# Tuning a minibinder for a lipocalin-like protein

The target is a lipocalin-like domain-containing protein from Caldilineaceae.

Target sequence: MQIQPIVGAWHVAIKIEGNAKGFDAIYTFYADGNFLDVNSLREANPGVWSETEDTYIATFWGFGFDMQGQTNAKAKVRLAIKMEDADHFTANGRTDVYDLAGRLIEHEFSGPVTLEGVRAKVESPLLDATS

Starting binder sequence: MTLAERELLEAKADLRAWLREEFPNVADEIQLELIKERREEGRNYAFRVTIEVKNENGEWVEMVFGAAVRIDEAGEFSAIRYPLQQ

Here is the predicted structure of the unmutated complex.
């Protein structure tokens, strides 16, 4: 069984070009090629990933909502990912946002993105009595 | 005035008209700030919108949100609104 280095869960910091604020997410890369983005700004965003030569690519999708919480847009995120070491990656890519008729629109979250990921690791709930 | 500047002013005028239809009780002053634009299959703009709307008690309430404006190659206007990141 060959497990790709990217497999696992990651704490991710995201910066969007033209947006002074970034945001955080948790990415999970599954061994079967499925992908999940969970972040504080919207619902979970599923997708897929694959290995290419010495990098990884991922594509995932999410919905956008109006002021009443009804869907009015769909986003597609495409990433090129480079492992920096076993526990760190960097990525760049872009977000494209579409209305429900499939037409490209501008959005504060659309455009080029850069990411930094740090591998999430299991943490014990027990306090060290010698600390 | 450049063509791009004229087109932006026209997009803003269209958006103001659209917002007045969406919010019948909106104040005359509608503040529009361009966030991003892209020329692909027409003209696409993202605006930060600030308006005041009179509530049932006669009080002005400020609303701030994003608007995605598209003017296609045939000149047809469309828009959607979305909440902005805090």
């Amino acid at each position: 069984m060959q497990i790709q280095p990217i497999v696992g869960a990651w704490h991710v910091a995201i910066k969007i070009e033209g947006n002074a604020k970034g945001f955080d997410a948790i990415y999970t890369f599954y061994a079967d090629g499925n992908f999940l983005d969970v972040n504080s700004l919207r619902e979970a965003n599923p997708g897929v990933w694959s290995e290419t030569e010495d990098t990884y690519i991922a594509t995932f999708w999410g919905f956008g909502f109006d002021m009443q919480g009804q869907t009015n847009a769909k986003a597609k995120v495409r990433l090129a990912i480079k492992m920096e070491d076993a526990d760190h990656f960097t990525a760049n890519g872009r977000t494209d946002v579409y209305d429900l008729a499939g037409r490209l629109i501008e959005h504060e979250f659309s455009g080029p993105v850069t990411l930094e990921g740090v591998r999430a690791k299991v943490e014990s709930p027990l306090l060290d009595a010698t600390s | 005035m450049t063509l791009a500047e004229r087109e932006l002013l026209e997009a803003k005028a269209d958006l103001r008209a659209w917002l007045r239809e969406e919010f019948p009780n909106v104040a005359d002053e509608i503040q529009l700030e361009l966030i991003k634009e892209r020329r692909e299959e027409g003209r696409n703009y993202a605006f930060r919108v600030t308006i005041e709307v009179k509530n049932e008690n006669g009080e002005w309430v400020e609303m701030v949100f994003g608007a995605a404006v598209r003017i296609d190659e045939a000149g047809e206007f469309s828009a959607i609104r979305y909440p902005l990141q805090q």

All structures and binding effects here are computed estimates that only experiments could confirm.

## 1. Glu37Tyr/Asn44Asp

What happens when the starting binder takes Glu37Tyr in strand 1 and Asn44Asp in strand 2?

Result: Computed binding goes down sharply, and the mutant has no reliable pose. Both original residues only graze the target, Glu37 at Glu106 and Asn44 along Leu104 to Glu106. Such light contacts do not explain the loss. The starting sequence remains the working design.

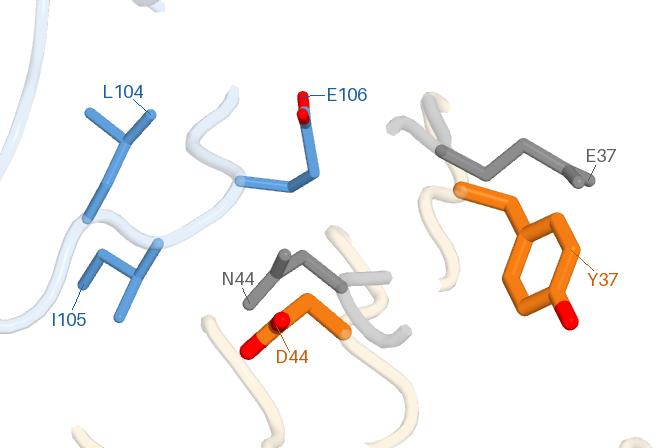
Glu37Tyr/Asn44Asp beside target Leu104, Ile105 and Glu106, with old side chains gray, new ones orange and target residues blue. Here and below, any dashes link polar atoms that lie close in one sampled model; the text goes by what most predictions agree on, which may be fewer bonds.

## 2. Arg70Leu/Arg81Ile

How does the binder fare with Arg70Leu in strand 3 and Arg81Ile in strand 4?

Result: The pair is predicted to strengthen binding. Leu70 still rests against target Arg103, without arginine's like charge. It gives up a hydrogen bond to the target's Leu104 backbone, which binder Arg38 now supplies. Ile81 keeps the backbone hydrogen bond to target Asn72 and adds packing on Met67, a natural partner for a nonpolar side chain. Either change could be responsible, and both enter the working design.

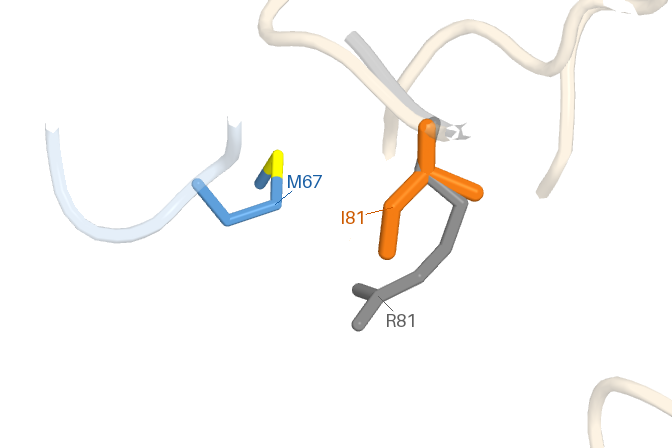
Arg81Ile beside target Met67.

## 3. Tyr82Asn/Leu84Asn

What follows from Tyr82Asn in strand 4 and Leu84Asn in the binder's terminal loop?

Result: This mutant is expected to be a weaker binder. Tyr82 lies against target His107 and hydrogen-bonds to the Glu108 backbone, while Leu84 packs on Glu108. Asn82 instead bonds to target Asn72, His107 and the Phe65 backbone, and Asn84 shifts to Leu41. The new polar contacts may not repay the cost of shedding water and losing packing. Neither change is kept.

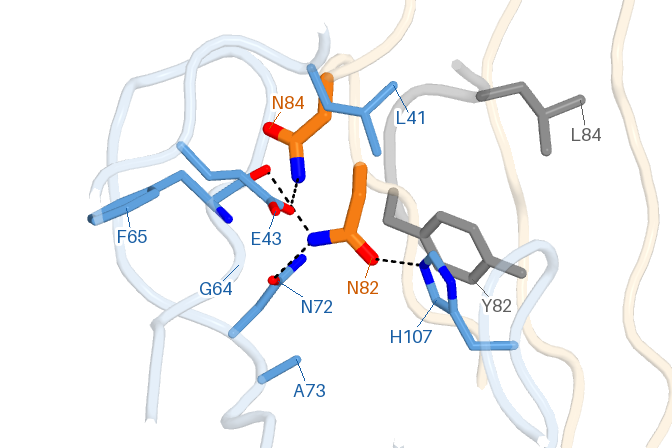
Tyr82Asn/Leu84Asn with target Leu41, Phe65, Asn72 and His107.

## 4. Lys36Val/Gln85Met

What is the effect of Lys36Val in strand 1 together with Gln85Met in the terminal loop?

Result: Computed binding drops steeply, leaving no dependable model of the complex. In the working design, Lys36 hydrogen-bonds to the target backbone at Glu108 and Ser110, and Gln85 packs on target Leu41 and Phe109. Valine's side chain cannot make those bonds, which makes it the likelier cause, though neither change is tested alone. Both are discarded.

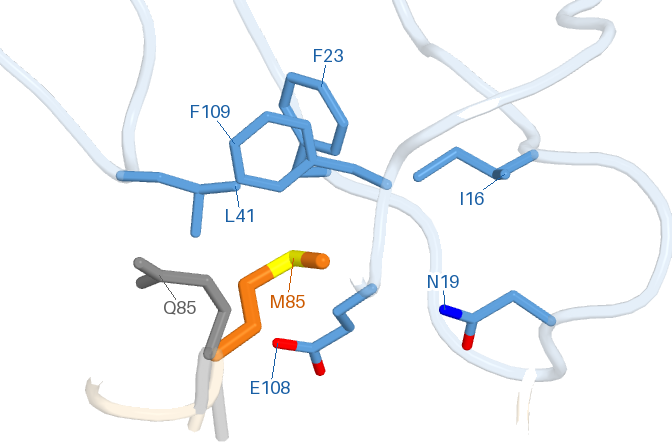
Gln85Met with target Leu41, Glu108 and Phe109.

## 5. Ala4Glu/Ile35Met

Where do Ala4Glu in helix 1 and Ile35Met in strand 1 take the design?

Result: Computed binding goes up. Position 4 has no lasting target contact in either form. Ile35 only brushes target Glu108, whereas the longer, flexible methionine settles against it. Binder Tyr82 and Gln86 also gain contacts with Glu108, and Lys36 gains a hydrogen bond to target Asn19. A closer fit here plausibly helps, and both changes carry forward.

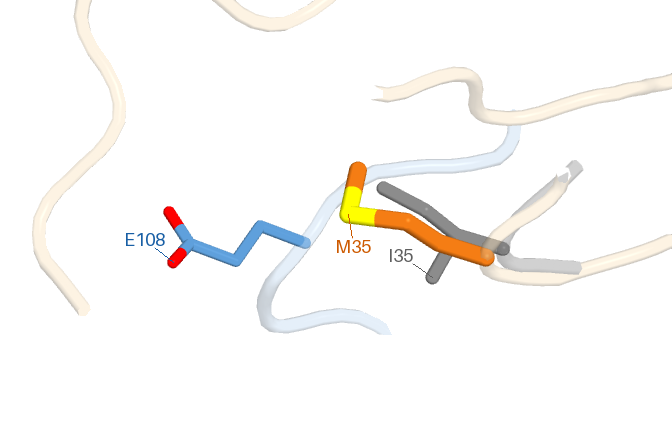
Ile35Met beside target Glu108.

## 6. Glu37Arg/Phe65Trp

What do Glu37Arg in strand 1 and Phe65Trp in strand 3 do?

Result: They are predicted to weaken binding. Arg37 remains marginal to target Glu106 despite its opposite charge, and Trp65 packs on target Met67 just as phenylalanine does. Indirect shifts may matter more: binder Lys36 loses its bond to Asn19, and Arg38 leaves the Leu104 backbone for a salt bridge with Asp96, near the target's like-charged Arg94. The working design stands.

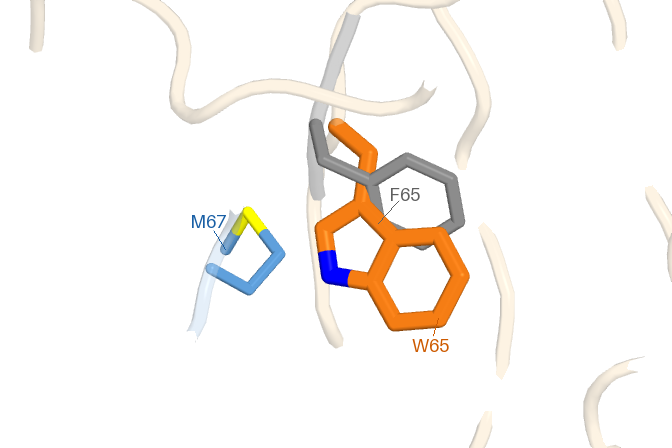
Phe65Trp beside target Met67.

## 7. Glu73Asp/Gln85Phe

How does the binder respond to Glu73Asp and Gln85Phe, both in loops?

Result: The mutant is expected to be a stronger binder. Residue 73 makes no steady target contact before or after. Phe85 preserves glutamine's packing on target Leu41 and Phe109 and its backbone hydrogen bond to Glu108. An aromatic ring may suit those nonpolar neighbours, but the unchanged partners leave the reason uncertain. Both changes are adopted.

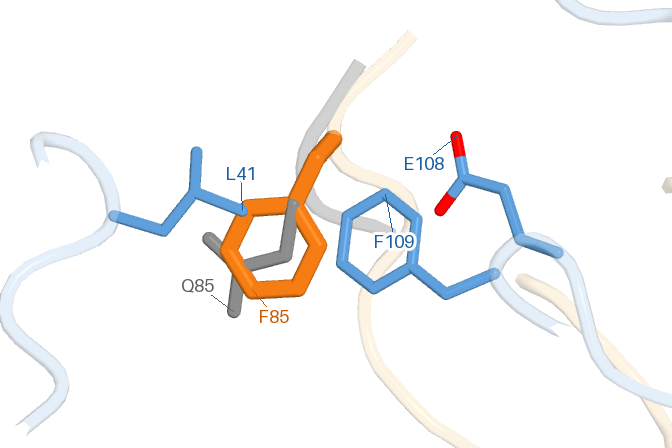
Gln85Phe with target Leu41, Glu108 and Phe109.

## 8. Leu84Val/Gln86Glu

What comes of Leu84Val and Gln86Glu in the terminal loop?

Result: Computed binding goes down a long way. The shorter Val84 scarcely reaches target Glu108. Gln86 packs on target Asn19, Lys21 and Glu108 and hydrogen-bonds to Lys21 and Glu108, but Glu86 retains only a backbone bond to Lys21. Binder Phe85 also loses its bond to Glu108, suggesting that the whole tail loosens. The mutant is set aside.

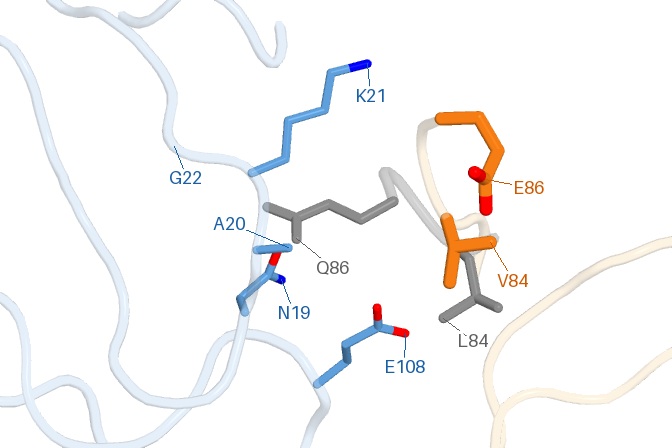
Leu84Val/Gln86Glu with target Asn19, Lys21 and Glu108.

## 9. Ala46Val/Gln86Leu

What if strand 2 takes Ala46Val while the last residue takes Gln86Leu?

Result: A much weaker binder is expected. Val46 touches target Glu106 and His107 as alanine does, although its extra bulk may crowd them. Leu86, like Glu86, holds only a backbone bond to target Lys21. Since both acidic and nonpolar replacements lose contacts, glutamine's neutral amide may be what fits. Neither change survives.

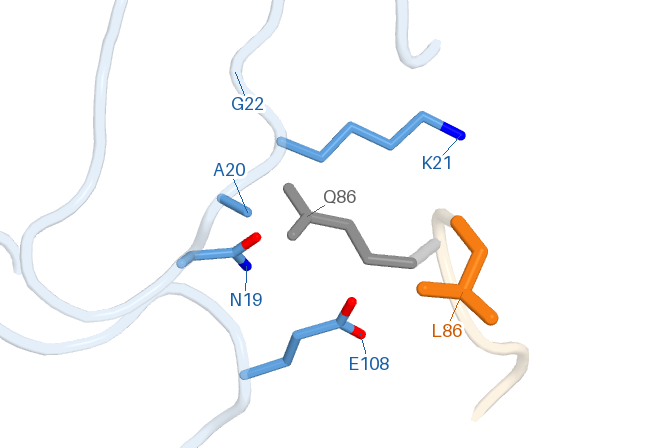
Gln86Leu with target Asn19, Lys21 and Glu108.

## 10. Leu70Arg/Phe85Gln

What happens when Leu70Arg and Phe85Gln restore the starting residues at these positions?

Result: Computed binding stays about level. Arg70 again sits near target Arg103, but recovers its hydrogen bond to the Leu104 backbone, perhaps offsetting the repulsion. Gln85 keeps target Phe109 and Glu108 while losing Leu41. This cautions against crediting the earlier gains to Leu70 or Phe85 alone. The working design retains both.

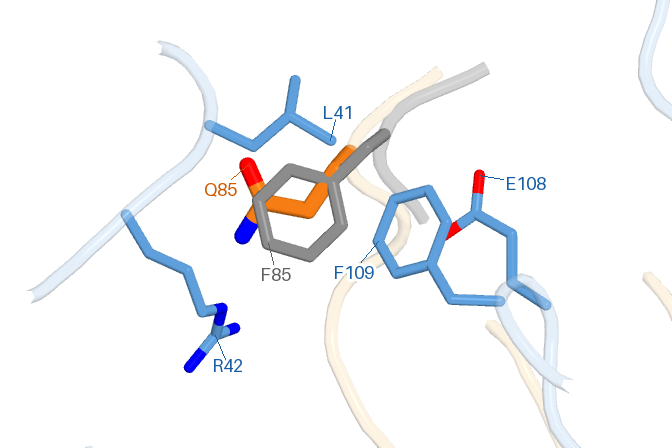
Phe85Gln with target Leu41, Arg42, Glu108 and Phe109.

## 11. Met63Val/Gln86Tyr

How do Met63Val in strand 3 and Gln86Tyr at the chain's end affect the design?

Result: They are predicted to weaken binding greatly. Val63 loses methionine's faint contact with target Met67. Tyr86 still packs on target Asn19 and Lys21 and keeps its backbone bond to Glu108, but lacks glutamine's packing on Glu108 and its hydrogen bond to the Lys21 backbone. This again suggests a role for the amide, though Val63 may contribute. Both changes are dropped.

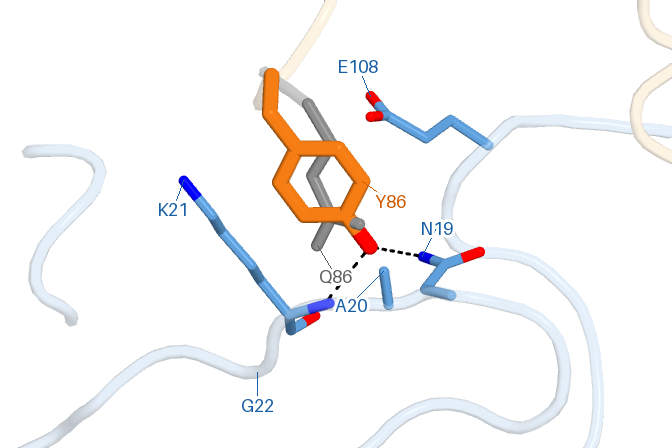
Gln86Tyr with target Asn19, Lys21 and Glu108.

## 12. Met35Val/Pro83Ala

What is the outcome of Met35Val in strand 1 and Pro83Ala in the terminal loop?

Result: Computed binding falls substantially. Val35 still packs on target Glu108, but Ala83 largely loses proline's contact with target Asp66 and Met67. The backbones of binder Phe85 and Gln86 both let go of Glu108. Proline's rigid ring may hold the tail in position for those bonds. The working design is unchanged.

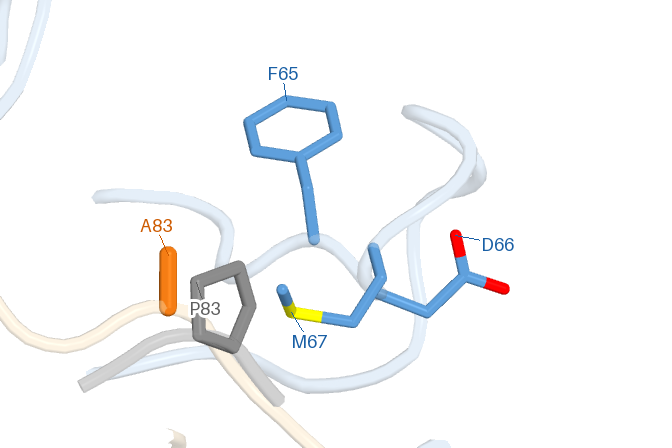
Pro83Ala with target Phe65, Asp66 and Met67.

## 13. Ala68Ser/Leu70Ile

What do Ala68Ser and Leu70Ile, near neighbours in strand 3, bring?

Result: Computed binding goes up. Ser68 keeps alanine's packing on target Ile105 and adds a hydrogen bond to the Glu106 backbone. Ile70 reaches target Ile105 as well as Arg103, and binder Ser78 gains a hydrogen bond to Arg103. These gains appear to outweigh binder Tyr82's lost contacts with Glu108. Both changes join the working design.

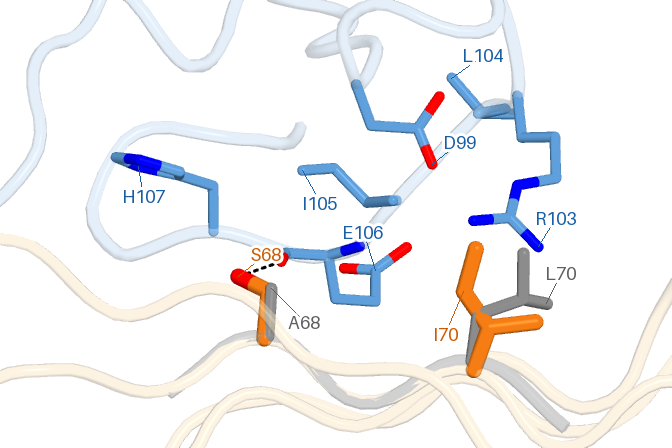
Ala68Ser/Leu70Ile with target Arg103, Ile105 and Glu106.

## 14. Met1Leu/Ile80Leu

How does the design fare with Met1Leu at the N-terminus and Ile80Leu in strand 4?

Result: Predicted binding is essentially unchanged. Residue 1 has no steady target contact either way. Leu80 keeps isoleucine's packing on target Ile105 but loses Asn72, while binder Tyr82 regains its bond to the Glu108 backbone. Either nonpolar shape seems acceptable at 80, and the working design stays as it is.

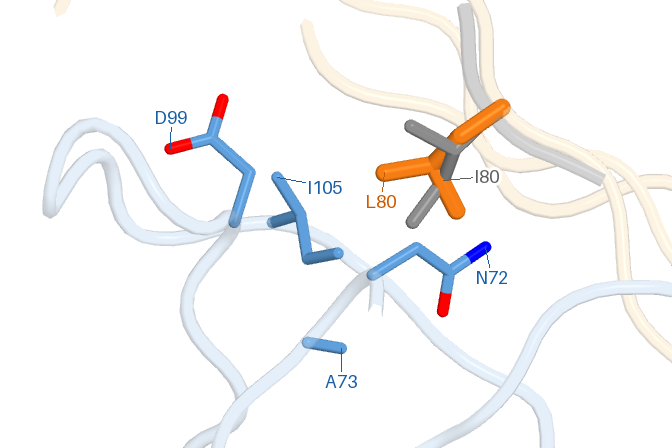
Ile80Leu with target Asn72 and Ile105.

## 15. Ala46Gln/Ser68Met

What follows from Ala46Gln in strand 2 and Ser68Met in strand 3?

Result: The mutant is expected to be a far weaker binder, with no trustworthy pose. The small original residues lie against the target's loop, Ala46 at Glu106 and His107, and Ser68 at Ile105 and Glu106. Longer side chains may not fit, and methionine cannot replace serine's hydroxyl. Neither is carried forward.

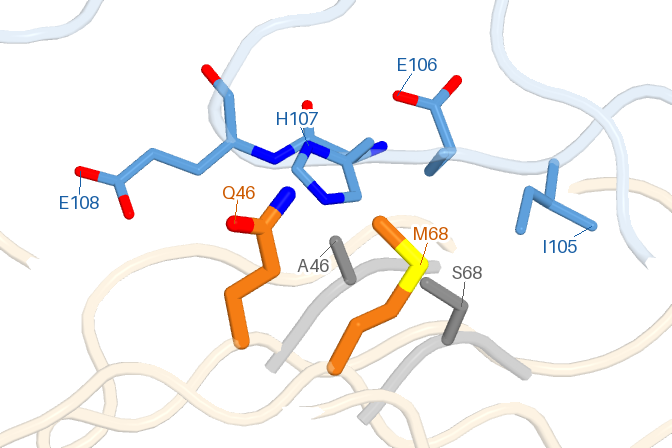
Ala46Gln/Ser68Met with target Ile105, Glu106 and His107.

## 16. Arg38Tyr/Asn44Trp

What is the effect of Arg38Tyr in strand 1 and Asn44Trp in strand 2?

Result: These changes are predicted to weaken binding severely, and the binder's placement becomes uncertain. Arg38 forms a salt bridge with target Glu106 and hydrogen-bonds to the Leu104 backbone, while Asn44 only skims that stretch. Tyrosine removes the positive charge and tryptophan adds bulk, so either could be responsible. Both are left out.

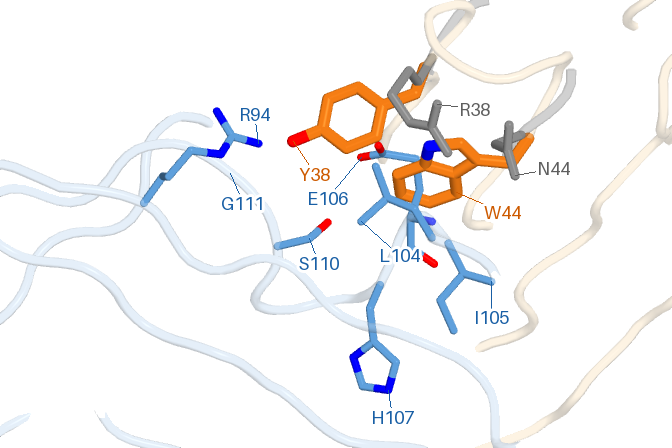
Arg38Tyr/Asn44Trp laid onto the earlier design's pose, with target Leu104, Ile105 and Glu106.

## What this target wants

The best design is mutant 13, carrying Ala4Glu/Ile35Met/Ala68Ser/Arg70Ile/Glu73Asp/Arg81Ile/Gln85Phe. It is expected to be a much stronger binder than the start, and its interface is modelled with confidence.

Final sequence: MTLEERELLEAKADLRAWLREEFPNVADEIQLELMKERREEGRNYAFRVTIEVKNENGEWVEMVFGASVIIDDAGEFSAIIYPLFQ

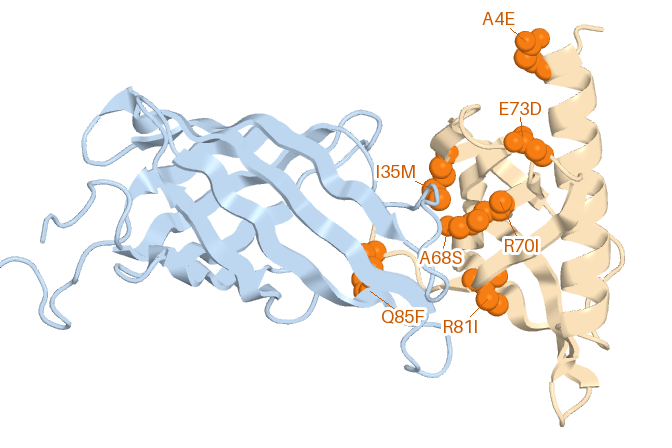
The final complex, with the target pale blue, the binder pale orange and side chains that differ from the start as orange spheres.

The predictions favor a binder that grips the target's loop from Arg103 to Ser110. Long, positive side chains at binder positions 36 and 38 reach its backbone, with Arg38 also pairing with Glu106. Small residues at 46 and 68 lie close against it, and serine at 68 adds a hydrogen bond.

Nonpolar packing surrounds this grip: binder Met35 on target Glu108, Ile70 and Ile80 on Ile105, Tyr82 on His107, and Phe65 and Ile81 on Met67. In the tail, the predictions favor Pro83, Leu84 and Gln86, with phenylalanine or glutamine at 85.

They disfavor enlarging 46 and 68 together, removing the charge at 36 or 38, shrinking 82 to 84, and replacing Gln86. Changes at 37 and 44 also appear only in mutants with weaker computed binding. Because every change is tested in a pair, these single-position preferences remain inferences.